# Nanobody substitutions against a TonB C-terminal domain-containing protein

The starting design is a 116-residue nanobody that sits across strands and loops of a TonB C-terminal domain-containing protein from Sphaerotilaceae, using all three CDRs and some framework. Every structure here is predicted, and every binding outcome is inferred from those predictions, with nothing measured.

Target sequence: MIPPAPVPAPAPLLGVNGLPLPKTPRTAAELRQQAAERMVAANPTHSYMGKPQDILLAIPVLEVELHADGSIKRINVLRRPGQAPETLQIAIEALHRAAPFGDVSHLPTPWTFIETFLFNDDRKFKPRTLDGG

Starting design: EVQLVESGGGLVQAGGSLRLSCAASGSISSLSIMGWYRQAPGKQRVVVASIFGEDLASYSNSVKGRFTISRDNAKNTVYLQMNSLKPEDTAVYYCWLDDPRGRKYWGQGTQVTVSS

In silico complex, binder last:
Amino acid sequence: MIPPAPVPAPAPLLGVNGLPLPKTPRTAAELRQQAAERMVAANPTHSYMGKPQDILLAIPVLEVELHADGSIKRINVLRRPGQAPETLQIAIEALHRAAPFGDVSHLPTPWTFIETFLFNDDRKFKPRTLDGG
Amino acid sequence: EVQLVESGGGLVQAGGSLRLSCAASGSISSLSIMGWYRQAPGKQRVVVASIFGEDLASYSNSVKGRFTISRDNAKNTVYLQMNSLKPEDTAVYYCWLDDPRGRKYWGQGTQVTVSS
Repeated sequence: MIPPAPVPAPAPLLGVNGLPLPKTPRTAAELRQQAAERMVAANPTHSYMGKPQDILLAIPVLEVELHADGSIKRINVLRRPGQAPETLQIAIEALHRAAPFGDVSHLPTPWTFIETFLFNDDRKFKPRTLDGG
Repeated sequence: EVQLVESGGGLVQAGGSLRLSCAASGSISSLSIMGWYRQAPGKQRVVVASIFGEDLASYSNSVKGRFTISRDNAKNTVYLQMNSLKPEDTAVYYCWLDDPRGRKYWGQGTQVTVSS
């Protein structure tokens, strides 16, 4: 009998967006943190991590409703940008690129998180969750 | 419909202080941005300070360290504490609100005059 071929090392588990699969968040705070990190990682050309500028271009606020598996069910616009209306679409597309956000089936319903997007003049956002303050 | 009413303007000597208040009619969302713009004679209206919620304040470079914006959502009121005033701070100061649906509201303005 021919011996079986050696089993190759397991490949890194990556989602369809090229990010590692999300970890299962244990709390709403972990969900918010992972979601913000994934938004930056999935949007390198539309995000920044430095200090926000003193007068922000726009501050859209979005609420994301999730299915149990952490995929996006609905995005609600809690605050529209006061100027630069394209920043709203940038933020919505950033959420879609960063999804899914991890299995939330064990967390209390409703499965939602809210993010505030701190846009600079270059039309790049920093999630407020990642702004140490 | 929101109406904004400013108060607290006046004449003050350089180095002095003033506190502006702006009361808003009706219920104001905590997701609104409120703030202050000013317009000096012959110049365009420019942002001075803004506040998102009660805790995310921003300032133009010209007032940073001298002015403090604060907001009391329970009273629907925004304040601008202006310290170390300079003659170049002379302007009409406008209270401003940007609600979450993109509606913008302006107050009628209050004059601040800083003499040298």

Numbering is sequential along each chain, not by an antibody scheme. The binder's L31, I33, D98 and P100 gather around target L78, R79 and R80. In CDR2, F52 lies against target I59, V61 and T116, and D55 pairs with target R128. Binder V47, S58 and K64 meet the target loop at D54 and I55. Each variant is made from the best design so far, called the parent.

1. Relative to the parent, S58->T/D98->L makes the predicted interaction far weaker. Binder S58 hydrogen-bonds to the backbone of target D54, while D98 in CDR3 forms a salt bridge and a backbone hydrogen bond with target R79. The variant cannot be placed reliably. Losing the charge that answers R79 is a plausible cause, though the two substitutions are not separated.

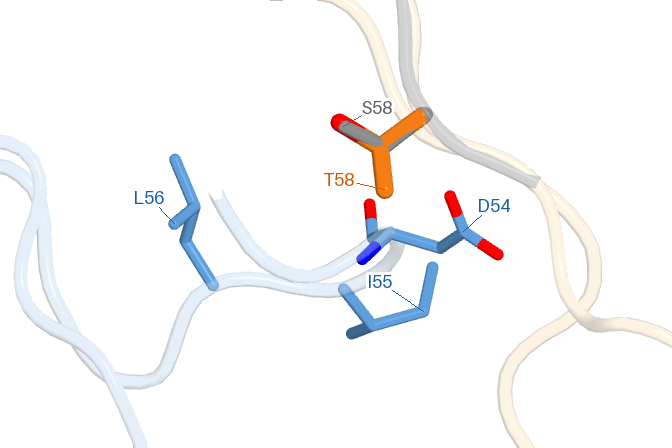
S58->T laid onto the parent's pose, with the old side chain gray, the new one orange and target D54, I55 and L56 blue. Dashes in these pictures mark polar contacts in a single prediction; a bond that most other predictions lack is treated as absent in the text.

2. The binder is altered by P100->W/R101->W, and its modelled grip loosens greatly. In the parent's CDR3, P100 rests on target R79 and bonds backbone to backbone with target R80, which R101 only grazes. No dependable docking remains, perhaps because two adjacent indoles are too bulky for this loop.

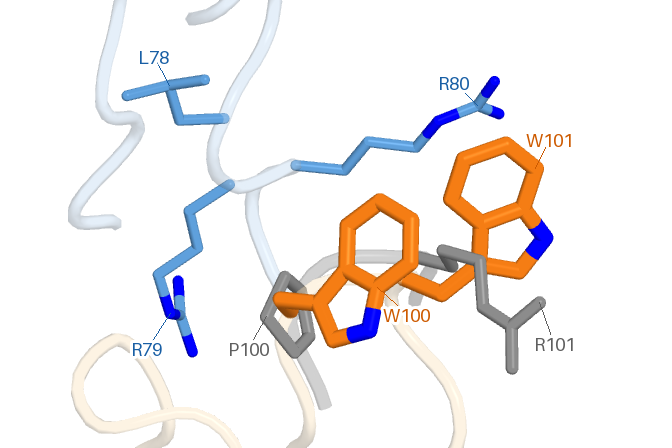
P100->W/R101->W beside target L78, R79 and R80.

3. Bearing I33->D, the binder is predicted to bind much less strongly. I33 in CDR1 lies against target I59 and R79, and with aspartate there the complex has no clear arrangement. An acid might seem suited to the nearby arginine, but burying a charge beside I59 probably costs more than it returns.

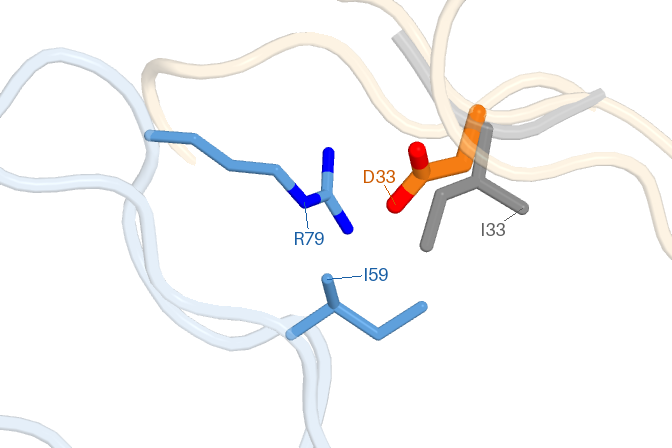
I33->D laid onto the parent's pose, near target I59 and R79.

4. Carrying G53->D, the design is predicted to be a stronger binder, and becomes the parent. G53 in CDR2 has no consistent partner, whereas D53 forms a salt bridge with target R128. Binder D55 gives up its own bridge to that arginine, and binder F52 leaves target T116. The exchange suggests that position 53 presents an acid to R128 more favorably.

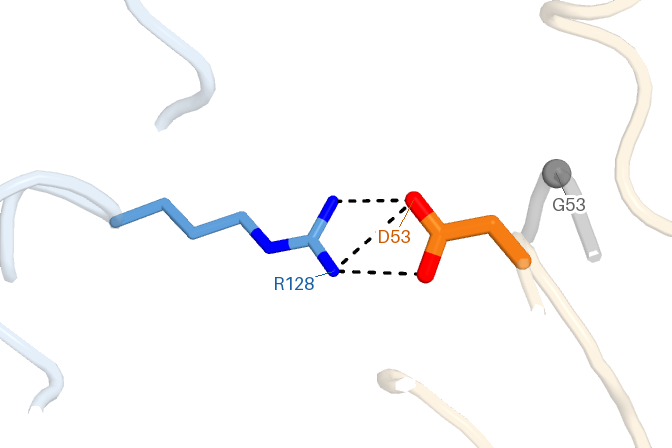
G53->D with target R128.

5. With I33->L/S58->Q, the computed hold on the target tightens, and both substitutions are carried forward. Binder Q58 replaces serine's hydrogen bond to the target D54 backbone with one to the target L56 backbone, and lies along target I55 and L56. Binder L33 meets target I59 and R79 more lightly than isoleucine does, while binder F52 settles against R79. Glutamine's longer reach may help, but neither substitution is tested alone.

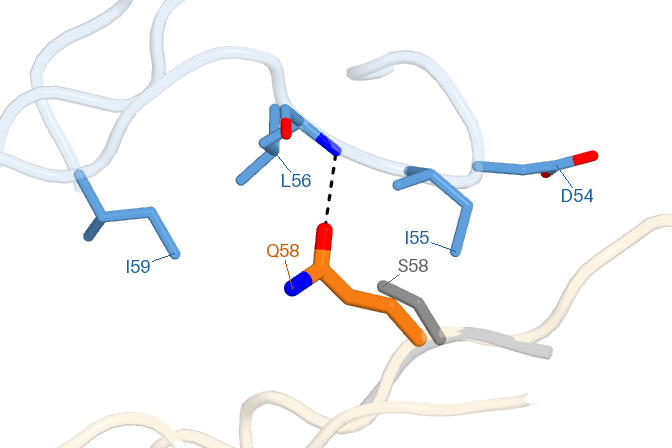
S58->Q among target D54, I55, L56 and I59.

6. R101->L leaves predicted binding neither tighter nor looser, so the parent stays. Either side chain only brushes target R80, which suggests that the charge at this CDR3 position contributes little.

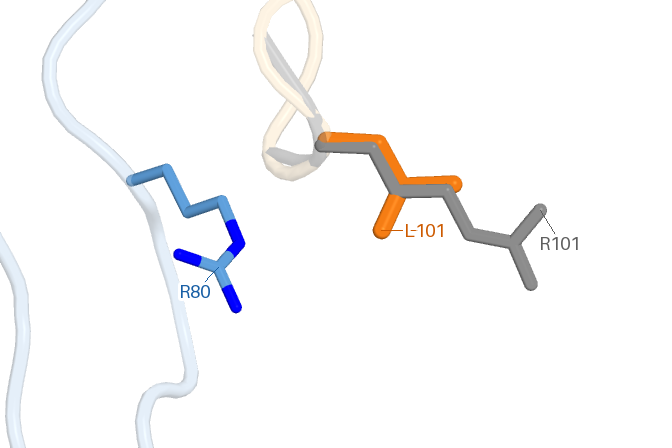
R101->L next to target R80.

7. Relative to the parent, Y59->M/P100->D leaves the modelled interaction about as strong, and is not kept. Binder position 59 remains at the margin of target D54 and I55. Binder D100 retains proline's contact with target R79 and its backbone bond to target R80, so the ring appears dispensable. Binder L31 and Q58 gain contacts without evident benefit.

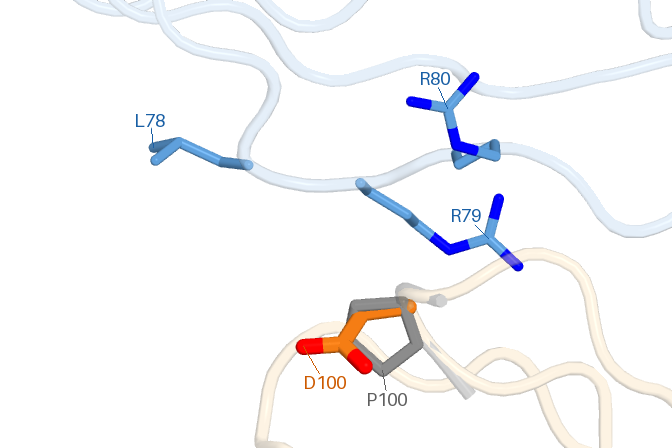
P100->D alongside target L78, R79 and R80.

8. The binder is altered by L33->W/K104->I. Its predicted grip tightens, and this variant becomes the parent. Where leucine makes only glancing contact, W33 spreads over target L56, L57 and I59. In CDR3, I104 loses lysine's hydrogen bond to the target G82 backbone but lies against both G82 and Q83. Binder F52 regains target I59, and binder Q58 and G102 bond to the backbones of target Q53 and R80, respectively. Better nonpolar fit is a reasonable reading of the pair.

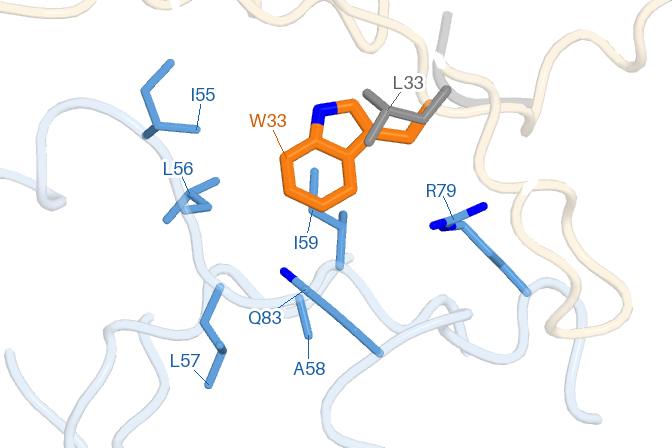
L33->W with target I55 through I59, R79 and Q83.

9. Bearing W33->L, the binder is expected to bind with about the same strength, and W33 stays. Leucine keeps only target I59 from the tryptophan's patch. Binder F52 loses its contact with I59, and binder Q58 its bond to target Q53. Since undoing the tryptophan costs so little, K104->I probably supplies much of the preceding gain.

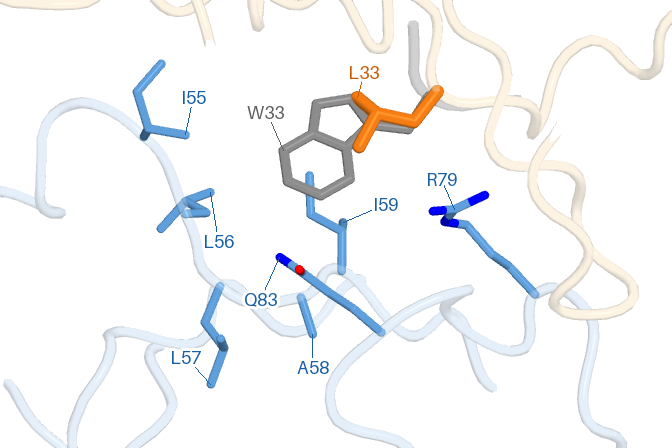
W33->L with target I55 through I59, R79 and Q83.

10. Carrying D98->E, the binder is predicted to be no different from the parent, which is retained. Glutamate preserves the salt bridge to target R79 and the hydrogen bonds to R79 and G82. It adds packing against target R79, P81 and G82, while binder G102 loses its bond to target R80. Either acid seems to serve.

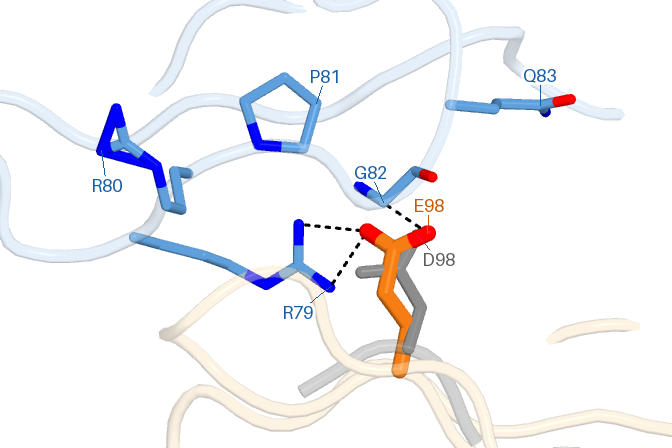
D98->E beside the target stretch from R79 to Q83.

11. With D99->G, the modelled hold is essentially unchanged, as is the parent. Binder D99 only skims target R79 and R80. Glycine gains a backbone hydrogen bond to R79 with no net advantage, and this acidic side chain appears unnecessary despite the neighboring arginines.

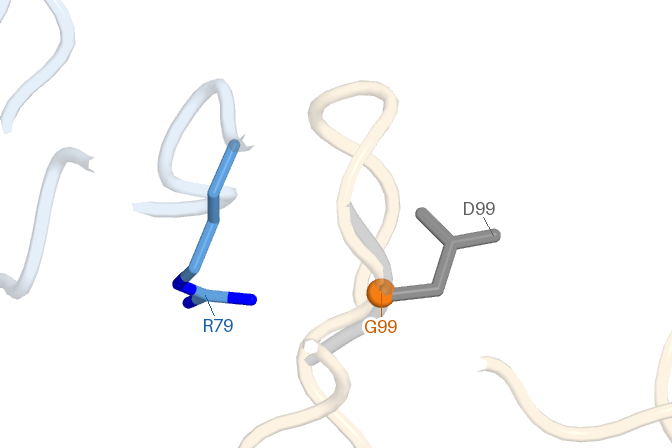
D99->G near target R79.

12. L31->M/S32->N makes a binder that is computed to be neither tighter nor looser, and is not adopted. In CDR1, M31 keeps leucine's contact with target L78 and its backbone bond to target R79, and adds packing against target V61 and R79. Binder N32 loses serine's faint contact with R79. The broader footprint brings no apparent gain in this pairing.

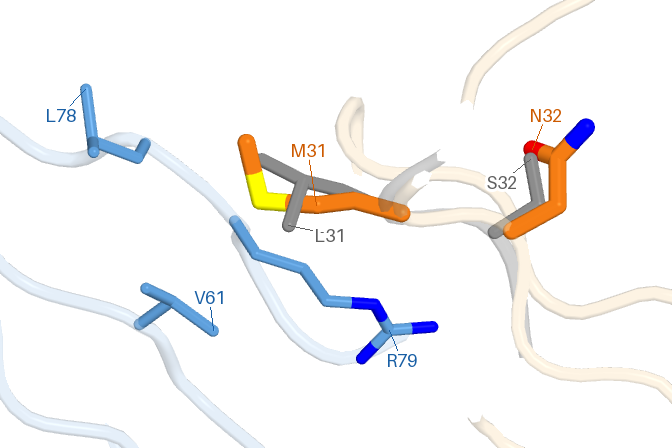
L31->M/S32->N with target V61, L78 and R79.

13. Relative to the parent, D98->E/R101->S makes the predicted interaction neither stronger nor weaker, so nothing is carried forward. Binder E98 again holds the salt bridge to target R79, and binder G102 again loses its bond to target R80. Binder S101 is as peripheral to R80 as arginine is.

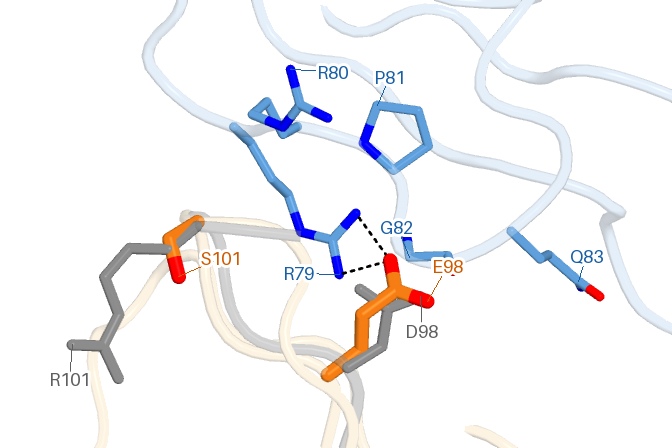
D98->E/R101->S along target R79 to Q83.

14. The binder is altered by Y59->L/G102->F, and its computed grip loosens sharply. Binder L59 loses tyrosine's light contact with target D54 and I55. The backbone bond from binder G102 to target R80 disappears, the nanobody shifts, and F102 meets target T129 instead. CDR3 may need glycine's small size or flexibility, although L59 could share the blame.

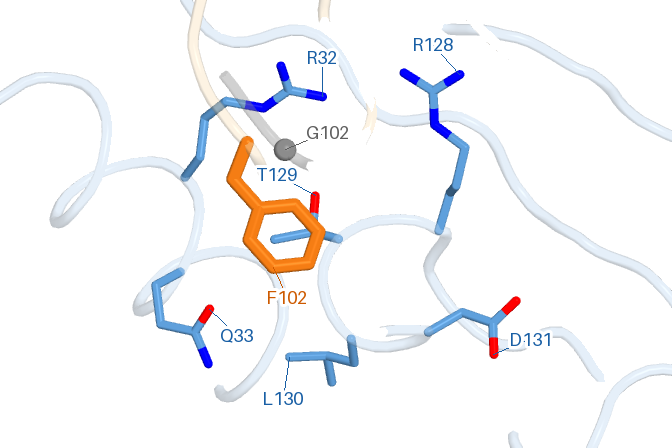
G102->F with the parent laid onto the new pose, near target R32, Q33 and R128 to D131.

15. Bearing D99->I/G102->P, the binder is predicted to bind far less strongly. Binder I99 remains marginal. P102 rests against target R80 but lacks glycine's backbone bond to it. Proline has no amide hydrogen and restricts the backbone. Since the E98 variants lose that bond harmlessly, altered loop shape is a likelier explanation than the bond alone, and I99 may contribute.

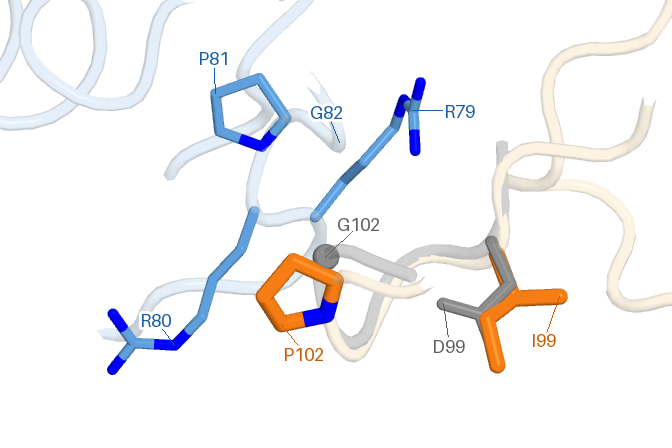
D99->I/G102->P beside target R79, R80, P81 and G82.

16. Carrying D55->G/R101->Q, the binder is expected to match the parent, which stays. Before and after, binder positions 55 and 101 hardly reach target R128 and R80, respectively, and binder D99 gains a backbone bond to target R79. With binder D53 serving R128, the acid at 55 looks redundant.

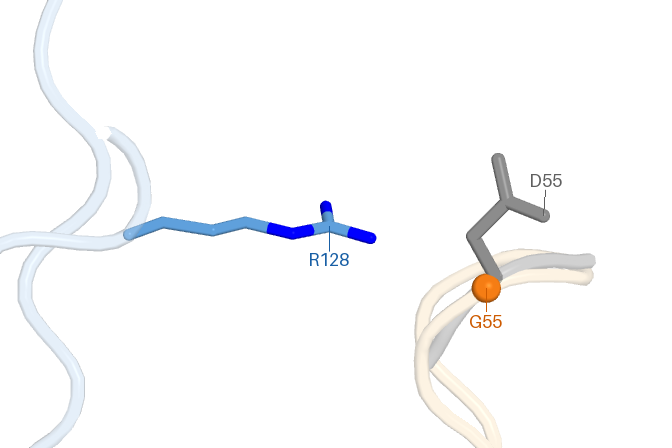
D55->G near target R128.

17. With S50->K/D98->A, the predicted hold loosens severely. In the parent, S50 in CDR2 sits against target I55, and D98 engages target R79 and G82. The variant has no trustworthy placement. Alanine removes the salt bridge, and lysine puts a long, charged chain beside a nonpolar residue, so either could be responsible.

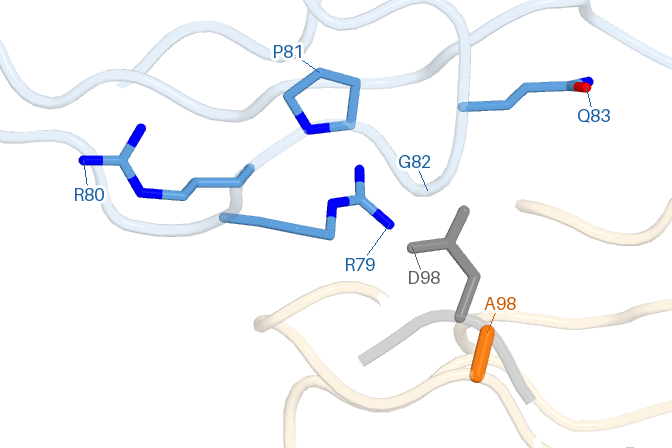
D98->A with target R79 to Q83.

18. S50->D/I104->V makes the design a looser binder in the prediction, and the parent stands. Binder D50 has less contact with target I55 than serine does, and binder V104 keeps target G82 but loses Q83. Binder Q58 also loses its bond to target Q53. Both the charge beside I55 and the shorter chain at 104 may matter.

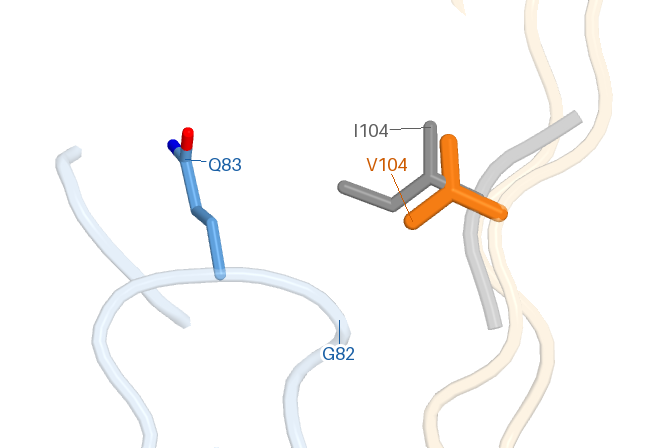
I104->V beside target G82 and Q83.

The best design overall is variant 8, which differs from the start by I33->W/G53->D/S58->Q/K104->I. It is predicted to bind far better than the starting design, with a confidently modelled interface.

Final design: EVQLVESGGGLVQAGGSLRLSCAASGSISSLSWMGWYRQAPGKQRVVVASIFDEDLAQYSNSVKGRFTISRDNAKNTVYLQMNSLKPEDTAVYYCWLDDPRGRIYWGQGTQVTVSS

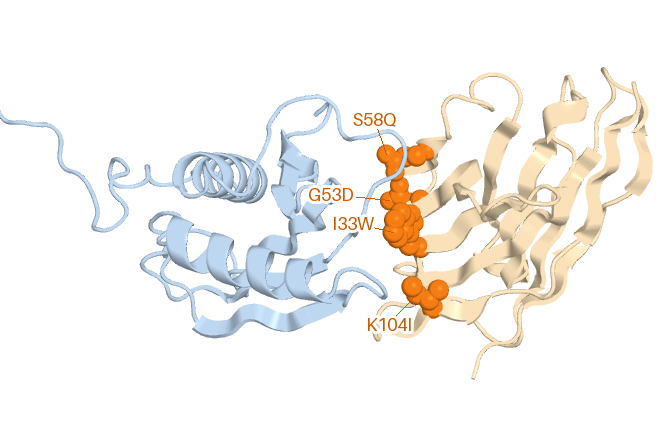
The whole final complex, with the target pale blue, the binder pale orange and side chains that differ from the start as orange spheres.

The predictions favor a binder that answers target R79 with aspartate or glutamate at 98, and target R128 with aspartate at 53. They favor a hydrophobic residue at binder 33 beside target I59, where leucine does about as well as tryptophan. Glutamine at 58, bonding to the backbone of target Q53, D54 and L56, and isoleucine at 104, against target G82 and Q83, also appear favorable, though each arrives with another substitution. Binder positions 55 and 99 to 101 tolerate several replacements, and extra contacts alone do not ensure a gain.

The clearest thing to avoid is an acid at binder 33. On the less certain evidence of paired substitutions, the predictions also disfavor removing the acid at 98, placing a charge at 50, replacing G102 with a bulky or rigid residue, and filling both 100 and 101 with tryptophan.